# A nanobody against a DUF4440 domain-containing protein

The starting design was a 115-residue nanobody (VHH), modelled with all three CDRs against a DUF4440 domain-containing protein from Pseudomonadota. Every structure and change in binding described here was computed, and none was checked by experiment.

Target sequence: MVGYDSEAVAQQIRAEFDRYEAALVGNDVAALIGFFRPDAQAIRMMTGSGLYGIEEIANFRKTRDATDMARDLLRVEIRVLAADIAVATAEYRRTGSGLNGAQTQVWQRGPEGWKIACAHVSLEG

Starting design: QLQLVESGGGLVQAGGSMRLSCAASRNVRLLYMGWHRQAPGKQRELVAKIVRGRTDYADSVKGRFTISRDNTKNTVYLQMNSLKVEDTAVYYCAAIPSPSDGMYWGQGTQVTVSS

The two are predicted to dock like this:
Amino acid sequence: MVGYDSEAVAQQIRAEFDRYEAALVGNDVAALIGFFRPDAQAIRMMTGSGLYGIEEIANFRKTRDATDMARDLLRVEIRVLAADIAVATAEYRRTGSGLNGAQTQVWQRGPEGWKIACAHVSLEG
Amino acid sequence: QLQLVESGGGLVQAGGSMRLSCAASRNVRLLYMGWHRQAPGKQRELVAKIVRGRTDYADSVKGRFTISRDNTKNTVYLQMNSLKVEDTAVYYCAAIPSPSDGMYWGQGTQVTVSS
């Protein structure tokens, strides 16, 4: 574990983060679901609620009719914790409302590549 | 699925008053509720918003427009006083229910201020 290249992992995670961002802005439901680990251990939190397991995450994504997720990324930070664990954080501003928000994603490398194990999103006024 | 329906627009003389209403289809707390407008040839701009009970206004309407909310009716209002020709625009209601939601837009209502 101590012999891994943290800069290489960070570059991989930034690439995954960018693909997730594109899927989010484009409301690509299948892609958004596919970024999460495909089992009961996946977690996605938001203000006032949480989604536990891939089935709840998938159902949430499929039942949303939101068409305007546009946002500007103000700061993105990647922290590599291990060869197979990294954290991506973003500070952002929604372009329509001007509201600032934040997102944390914990990425875990498994048999199917990098997947989000846990995420949290907030949006403030 | 959240639906927003605006009403109350129309023709008004400069100096007059008008109230717009926006009814939301679900009785849920909304993180953001706001009014935006788009004048001919211009980009859509914020007019007024309510975020977690706090109000904010564009400089061009401050002191003349008031945004308010009736939680029992799940409705937001825009009271527009001392209207000017420059206020002529399509007015859109907008809402964000939660941090994971995109912005929902109404279809808009025309406000025309004649001199």

Numbering runs sequentially along each chain and follows no antibody scheme. In CDR1, L31 rested on target L123, and Y32 on target S97 and L99. CDR2 reached target S97, L99 and the C-terminus. CDR3 spanned target strand residues such as M46 and L123, helix residues F60 and R64, and the loops around D68 and G96. Framework W105 hydrogen-bonded to target D68.

Each variant was made from the best design so far, called the current lead, and compared with it.

## CDR2 and the target's C-terminus

The first variant combined R52K and R54T. R52 had hydrogen-bonded to the backbone of target L123 and formed a salt bridge with target E124, while R54 had no lasting contact. The variant's predicted grip was tighter than the starting design's, and it became the current lead. K52 lay against target G125, T54 made no stable contact, and the backbone of binder L2 gained a hydrogen bond to target D65. These contacts did not readily explain the gain.

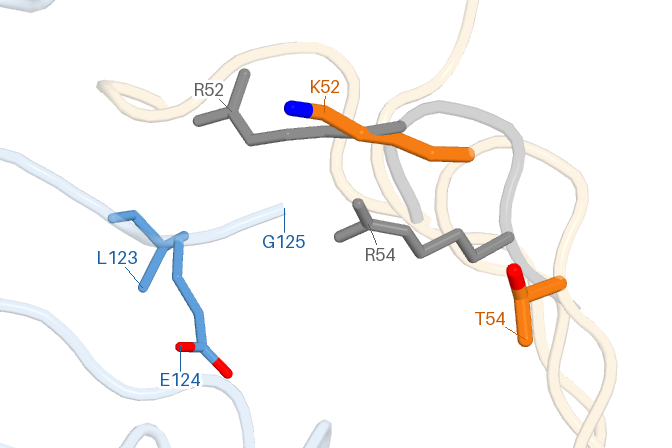
R52K and R54T are shown with target L123, E124 and G125, with old side chains in gray, new ones in orange and target residues in blue. Dashes in these pictures mark polar contacts in a single prediction; the text follows the consensus of the predictions, so the two can differ.

## CDR3 across the strands, helix and loops

S100M replaced a serine that touched target M46 and hydrogen-bonded through its backbone to target R64. Predicted binding improved over the current lead, and the substitution was carried forward. M100 reached target R44, M45, M46, L51 and F60. Its long, flexible side chain probably buried a largely nonpolar patch that serine was too short and polar to cover.

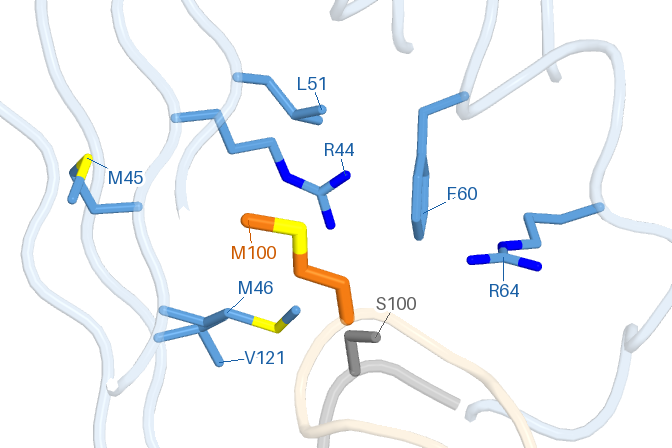
S100M is shown with target R44, M45, M46, L51 and F60.

G102S and M103L were made together. G102 had only grazed target A66, D68, M69 and R94. M103 had shared a backbone hydrogen bond with target D68 and lain against target D68, G96 and S97. The mutant was expected to bind far less avidly than the current lead and was dropped. S102 added hydrogen bonds to target T67 and D68, but L103 missed target S97, and binder K49 lost its hydrogen bond to that residue. Either glycine's backbone freedom or methionine's reach may have mattered more than the new bonds.

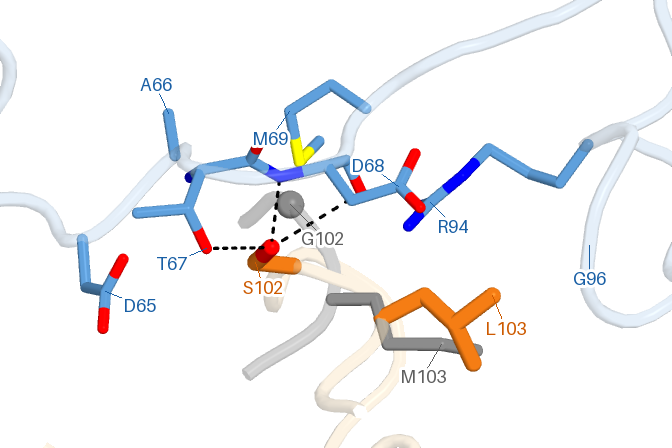
G102S and M103L are shown with target A66, T67, D68 and G96.

M100G removed the side chain that covered target R44 to M46, L51 and F60. The computed takeaway was that binding deteriorated, so methionine stayed. G100 merely brushed the surface, which supported the idea that this position contributed by burying a nonpolar side chain.

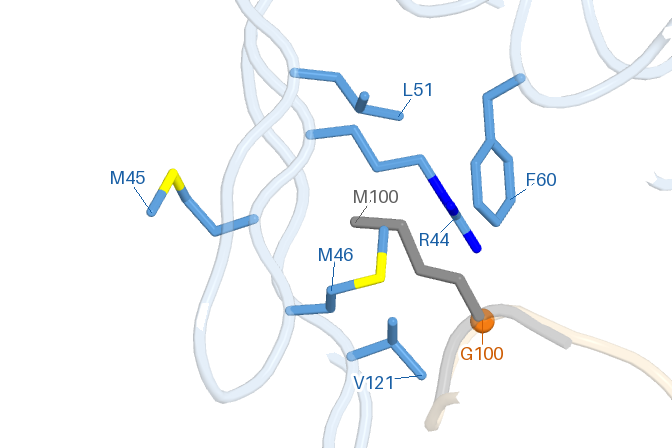
M100G is shown with target R44, M46, L51 and F60.

The next variant paired S98L with M100L. S98 had touched target M46, and M100 the patch around target M46 and F60. The variant showed improved binding in the prediction and became the current lead. L98 settled on target T47. L100 met a different surface, target T47 and V121 to L123, and formed a backbone-to-backbone hydrogen bond with T47. Between the leucines, binder P99 gained target G48 and S49. The loop seemed to have found a better seat along the strands, though neither substitution could be credited alone.

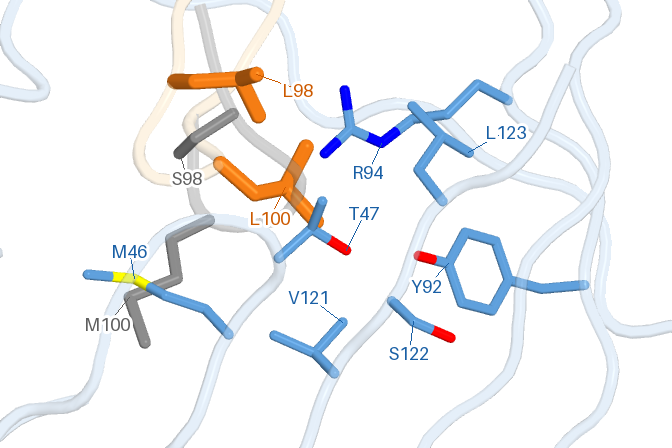
S98L and M100L are shown with target M46, T47, V121, S122 and L123.

L100V and D101S changed that leucine at position 100 and its neighbor. D101 had lain against target F60 and R64, with a salt bridge to R64 and a backbone hydrogen bond to target R94. With this pair, the binder's modelled hold loosened, and neither was kept. V100 retained the bond to target T47 but fell short of target V121 and S122, while S101 offered target R64 a hydrogen bond in place of the salt bridge. Both the shorter reach and the lost charge could have contributed.

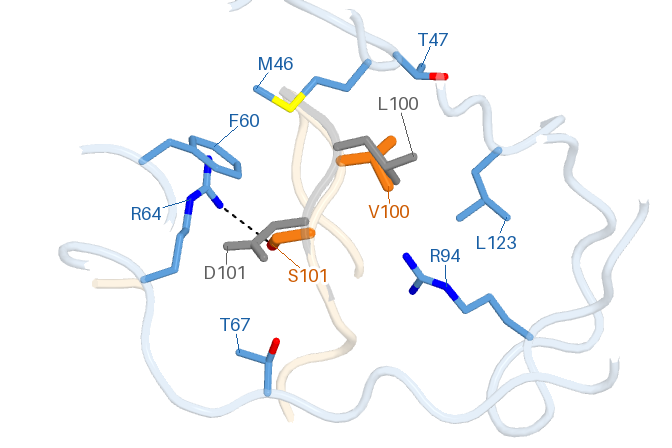
L100V and D101S are shown with target T47, F60, R64, R94 and L123.

L100S and M103L replaced the leucine on target T47 and V121 to L123 and the methionine on target G96 and S97. The predicted grip was far looser, and the current lead stood. S100 turned to target F60 and R64, giving up the bond to target T47, and L103 again missed target S97. Binder I96 and L98 also lost contacts, suggesting a disturbance along much of CDR3.

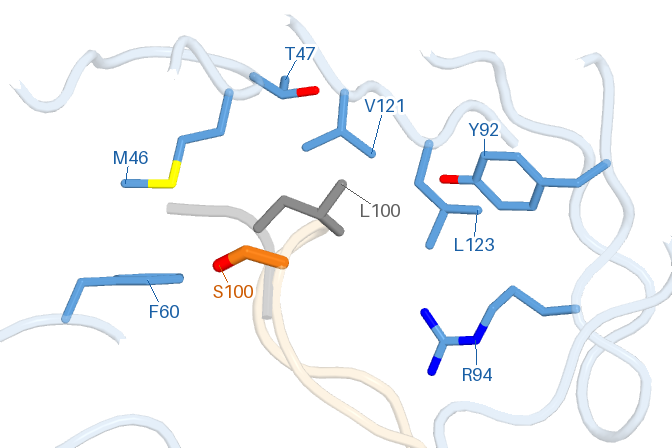
L100S is shown with target T47, F60, V121 and L123.

L100S was also combined with D101L, which replaced the aspartate paired with target R64. Computed binding deteriorated sharply versus the current lead, and the variant was set aside. S100 made only a backbone hydrogen bond to target R64. L101 kept the backbone bond to target R94 and touched target L123. That nonpolar contact apparently could not make up for the salt bridge and the packing of L100.

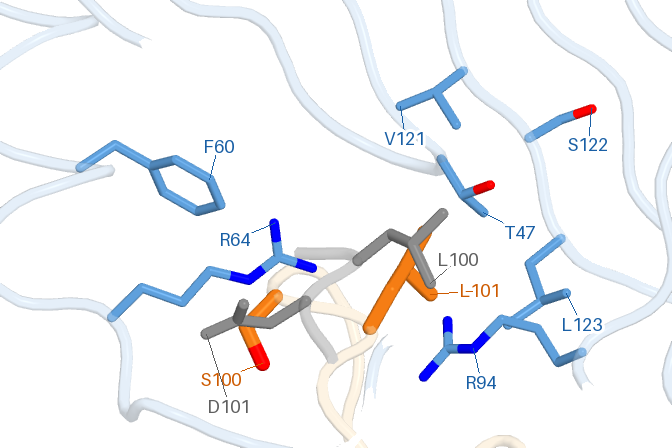
L100S and D101L are shown with target T47, R64, R94 and L123.

## The target loop at G96 and S97

Y32H and M103K altered binder residues that both touched target S97, with M103 also meeting target G96 and the backbone of target D68. The mutant was predicted to bind far less avidly and was not kept. It could not be placed reliably on the target, so its contacts were unknown. Burying a lysine charge where methionine had sat was one possible cost.

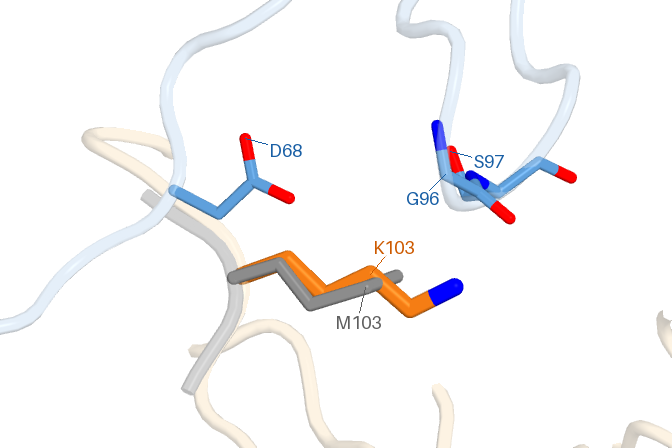
M103K, with the variant laid onto the earlier design's pose, is shown with target D68, G96 and S97.

## The CDR3 tip between target T47 and R64

P99L and L100E replaced the proline on target M46, G48 and S49 and the leucine on target T47 and V121 to L123. The upshot was a large predicted loss of binding, and the pair was discarded. No dependable binding geometry emerged. Losing proline may have relaxed the loop, and glutamate was probably a poor match for a mostly nonpolar surface.

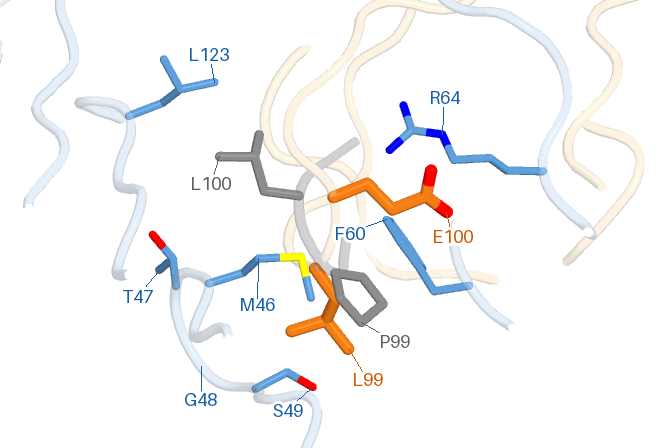
P99L and L100E are shown with target M46, T47, G48, S49 and L123.

D101W changed only the aspartate that met target F60, R64 and R94. The variant showed greatly reduced binding in the calculation and was dropped. Its position on the target was uncertain. Tryptophan cannot form a salt bridge, and it may also have been too bulky for the site.

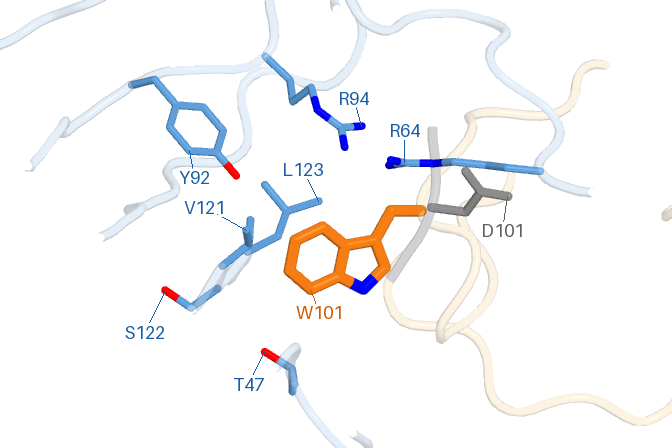
D101W is shown with target T47, R64, Y92 and R94.

D101Y exchanged the same partner of target R64 for tyrosine. With it, the predicted hold loosened greatly, so aspartate stayed. Again there was no trustworthy model of the complex. A ring bearing a hydroxyl appeared to be no substitute for a small, negatively charged side chain.

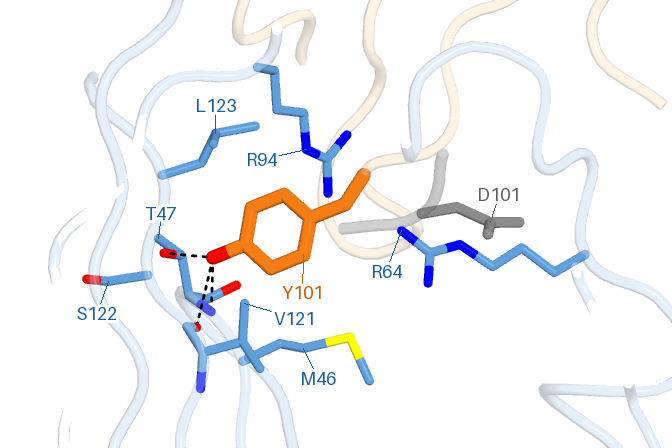
D101Y is shown with target M46, T47, R64 and R94.

## Around target L123 and the D65 to D68 loop

L31I in CDR1 and I96T in CDR3 changed residues that both leaned on target L123. The variant's modelled grip was much looser, and neither substitution was retained. I31 kept that contact and added target L99, whereas T96 only skimmed target S97 and L123. Binder L100 also lost its backbone bond to target T47. The smaller, more polar threonine may have left CDR3 less well supported, although its effect was not isolated.

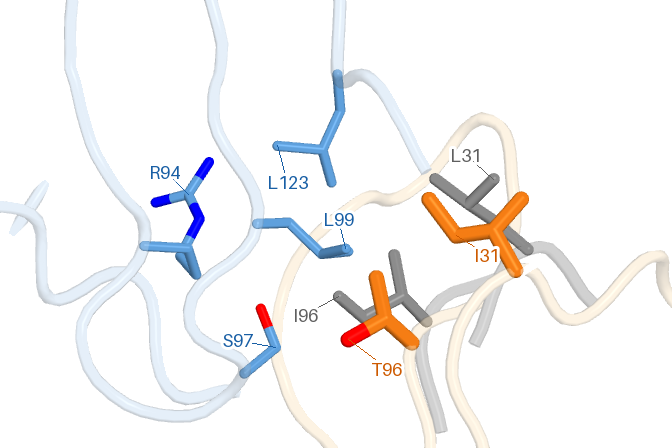
L31I and I96T are shown with target R94, S97, L99 and L123.

P99Y and M103V replaced the proline beside target M46, G48 and S49 and the methionine beside target G96 and S97. Predicted binding fell far below that of the current lead, which stayed in place. The complex was too uncertain for contacts to be assigned. A large ring replacing proline, or a short branched side chain replacing methionine, could have spoiled the loop's fit.

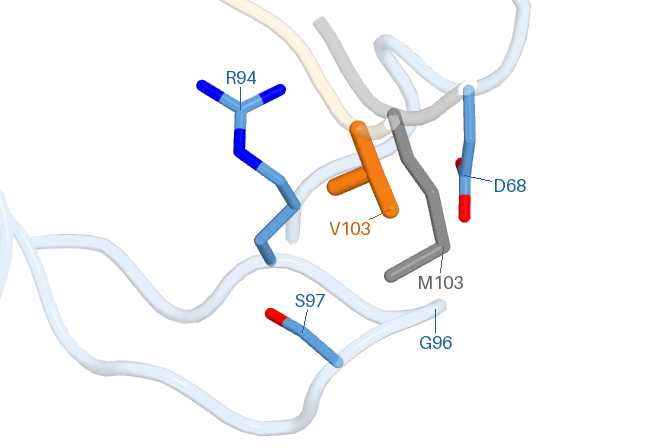
M103V is shown with target D68, R94, G96 and S97.

Y104Q replaced a tyrosine that rested on target T67. The mutant was expected to bind much less avidly and was not carried forward. Q104 touched target D65 instead. Further along the loop, binder P99 lost target M46 and G48, and binder L100 lost its bond to target T47, although D101 gained a salt bridge with target R94. The aromatic ring may therefore have helped to position the rest of CDR3.

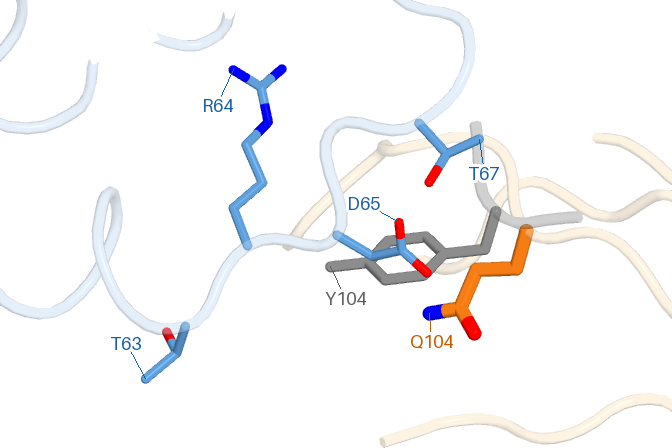
Y104Q is shown with target T63, R64, D65 and T67.

L100F enlarged the residue lying on target T47 and V121 to L123. The takeaway from the prediction was that binding deteriorated steeply, so leucine remained. F100 kept most of those contacts, exchanging target S122 for R94, but binder D101 lost its backbone bond to target R94. The rigid ring may have crowded its neighbor, which suggested that size and shape mattered here as well as nonpolar character.

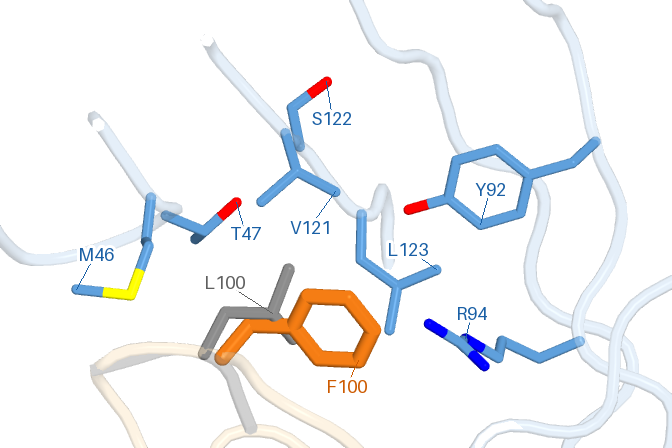
L100F is shown with target T47, R94, V121, S122 and L123.

L98Q and M103N put amides in place of the leucine on target T47 and the methionine on target G96 and S97. The variant showed much weaker computed binding and was set aside. No reliable pose was found. Both substitutions put polar groups where nonpolar ones had made contact, and stripping water from them may have been costly.

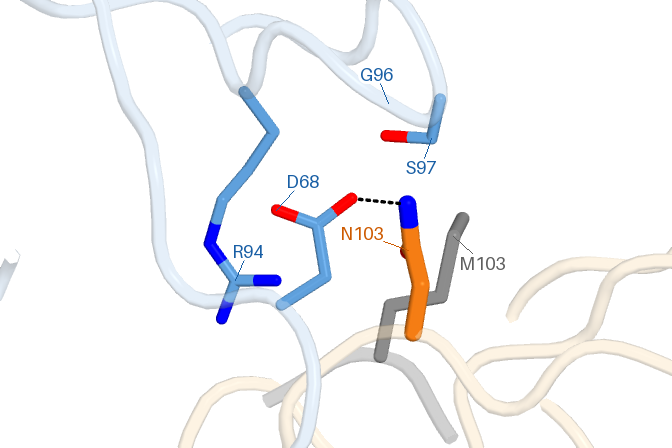
M103N is shown with target D68, R94, G96 and S97.

## CDR1 together with the CDR3 tip

Y32H and L100F changed the tyrosine on target S97 and the leucine between target T47 and L123. With this pair, the binder's predicted hold loosened greatly, and the current lead was kept. The model gave no dependable contacts. Because L100F alone had already caused a large predicted loss, the result said little about Y32H.

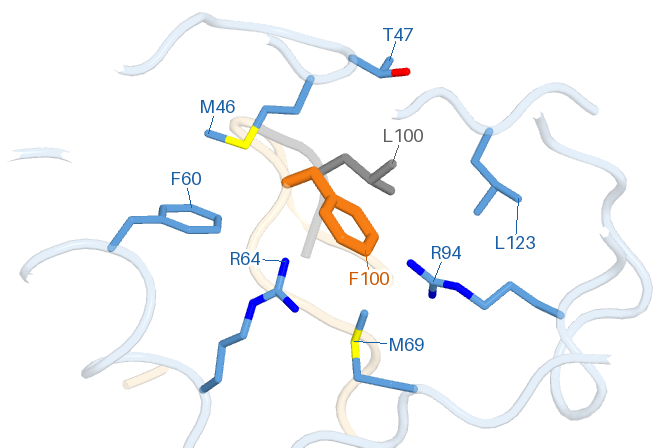
L100F, with the variant laid onto the earlier design's pose, is shown with target M46, T47, F60, R94 and L123.

R29F and D101S replaced an arginine with no persistent target contact and the aspartate that paired with target R64. The computed grip was far looser, and the variant was dropped. F29 made no lasting contact either, and S101 kept only the backbone bond to target R94, without the hydrogen bond to target R64 seen alongside L100V. Binder L98 and P99 also changed partners. Losing the link to target R64 was a plausible cause, but an indirect effect of R29F could not be excluded.

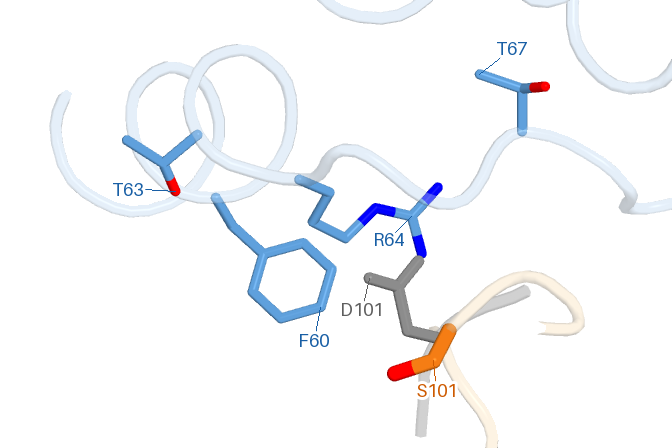
D101S is shown with target F60, T63, R64 and T67.

## The whole interface

The best design overall carried R52K, R54T, S98L and S100L, the last reached by way of methionine. It was predicted to bind far better than the starting design, and its interface was modelled with confidence.

Final design: QLQLVESGGGLVQAGGSMRLSCAASRNVRLLYMGWHRQAPGKQRELVAKIVKGTTDYADSVKGRFTISRDNTKNTVYLQMNSLKVEDTAVYYCAAIPLPLDGMYWGQGTQVTVSS

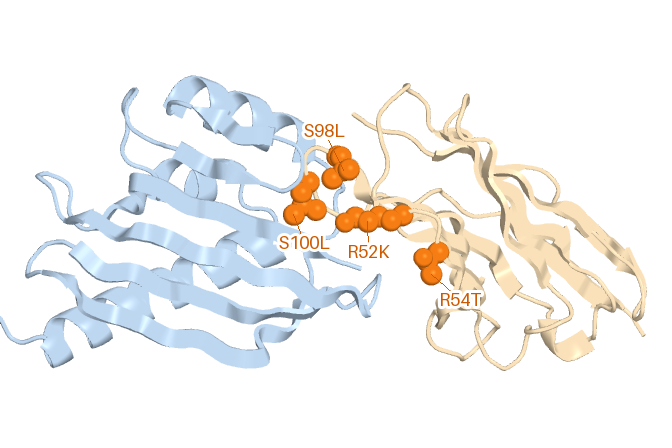
The final complex is shown with the target in pale blue, the binder in pale orange and the side chains that differ from the start as orange spheres.

The predictions favored an interface carried mainly by CDR3. At binder position 100 they preferred a medium-sized nonpolar side chain, best of all leucine together with L98, lying on target T47 and V121 to L123. At position 101 they favored aspartate, paired with target R64, and at 104 they preferred tyrosine to glutamine beside target T67.

Support for the binder's P99, M103, I96, L31 and Y32 was less direct, since they were changed only in paired substitutions. Those results favored keeping proline beside target M46, G48 and S49, methionine and tyrosine at target S97, and aliphatic side chains on target L123.

The predictions argued against glycine, phenylalanine and probably polar residues at position 100, against uncharged or bulky residues at 101, and against adding contacts at the expense of the backbone hydrogen bonds to target T47 and R94.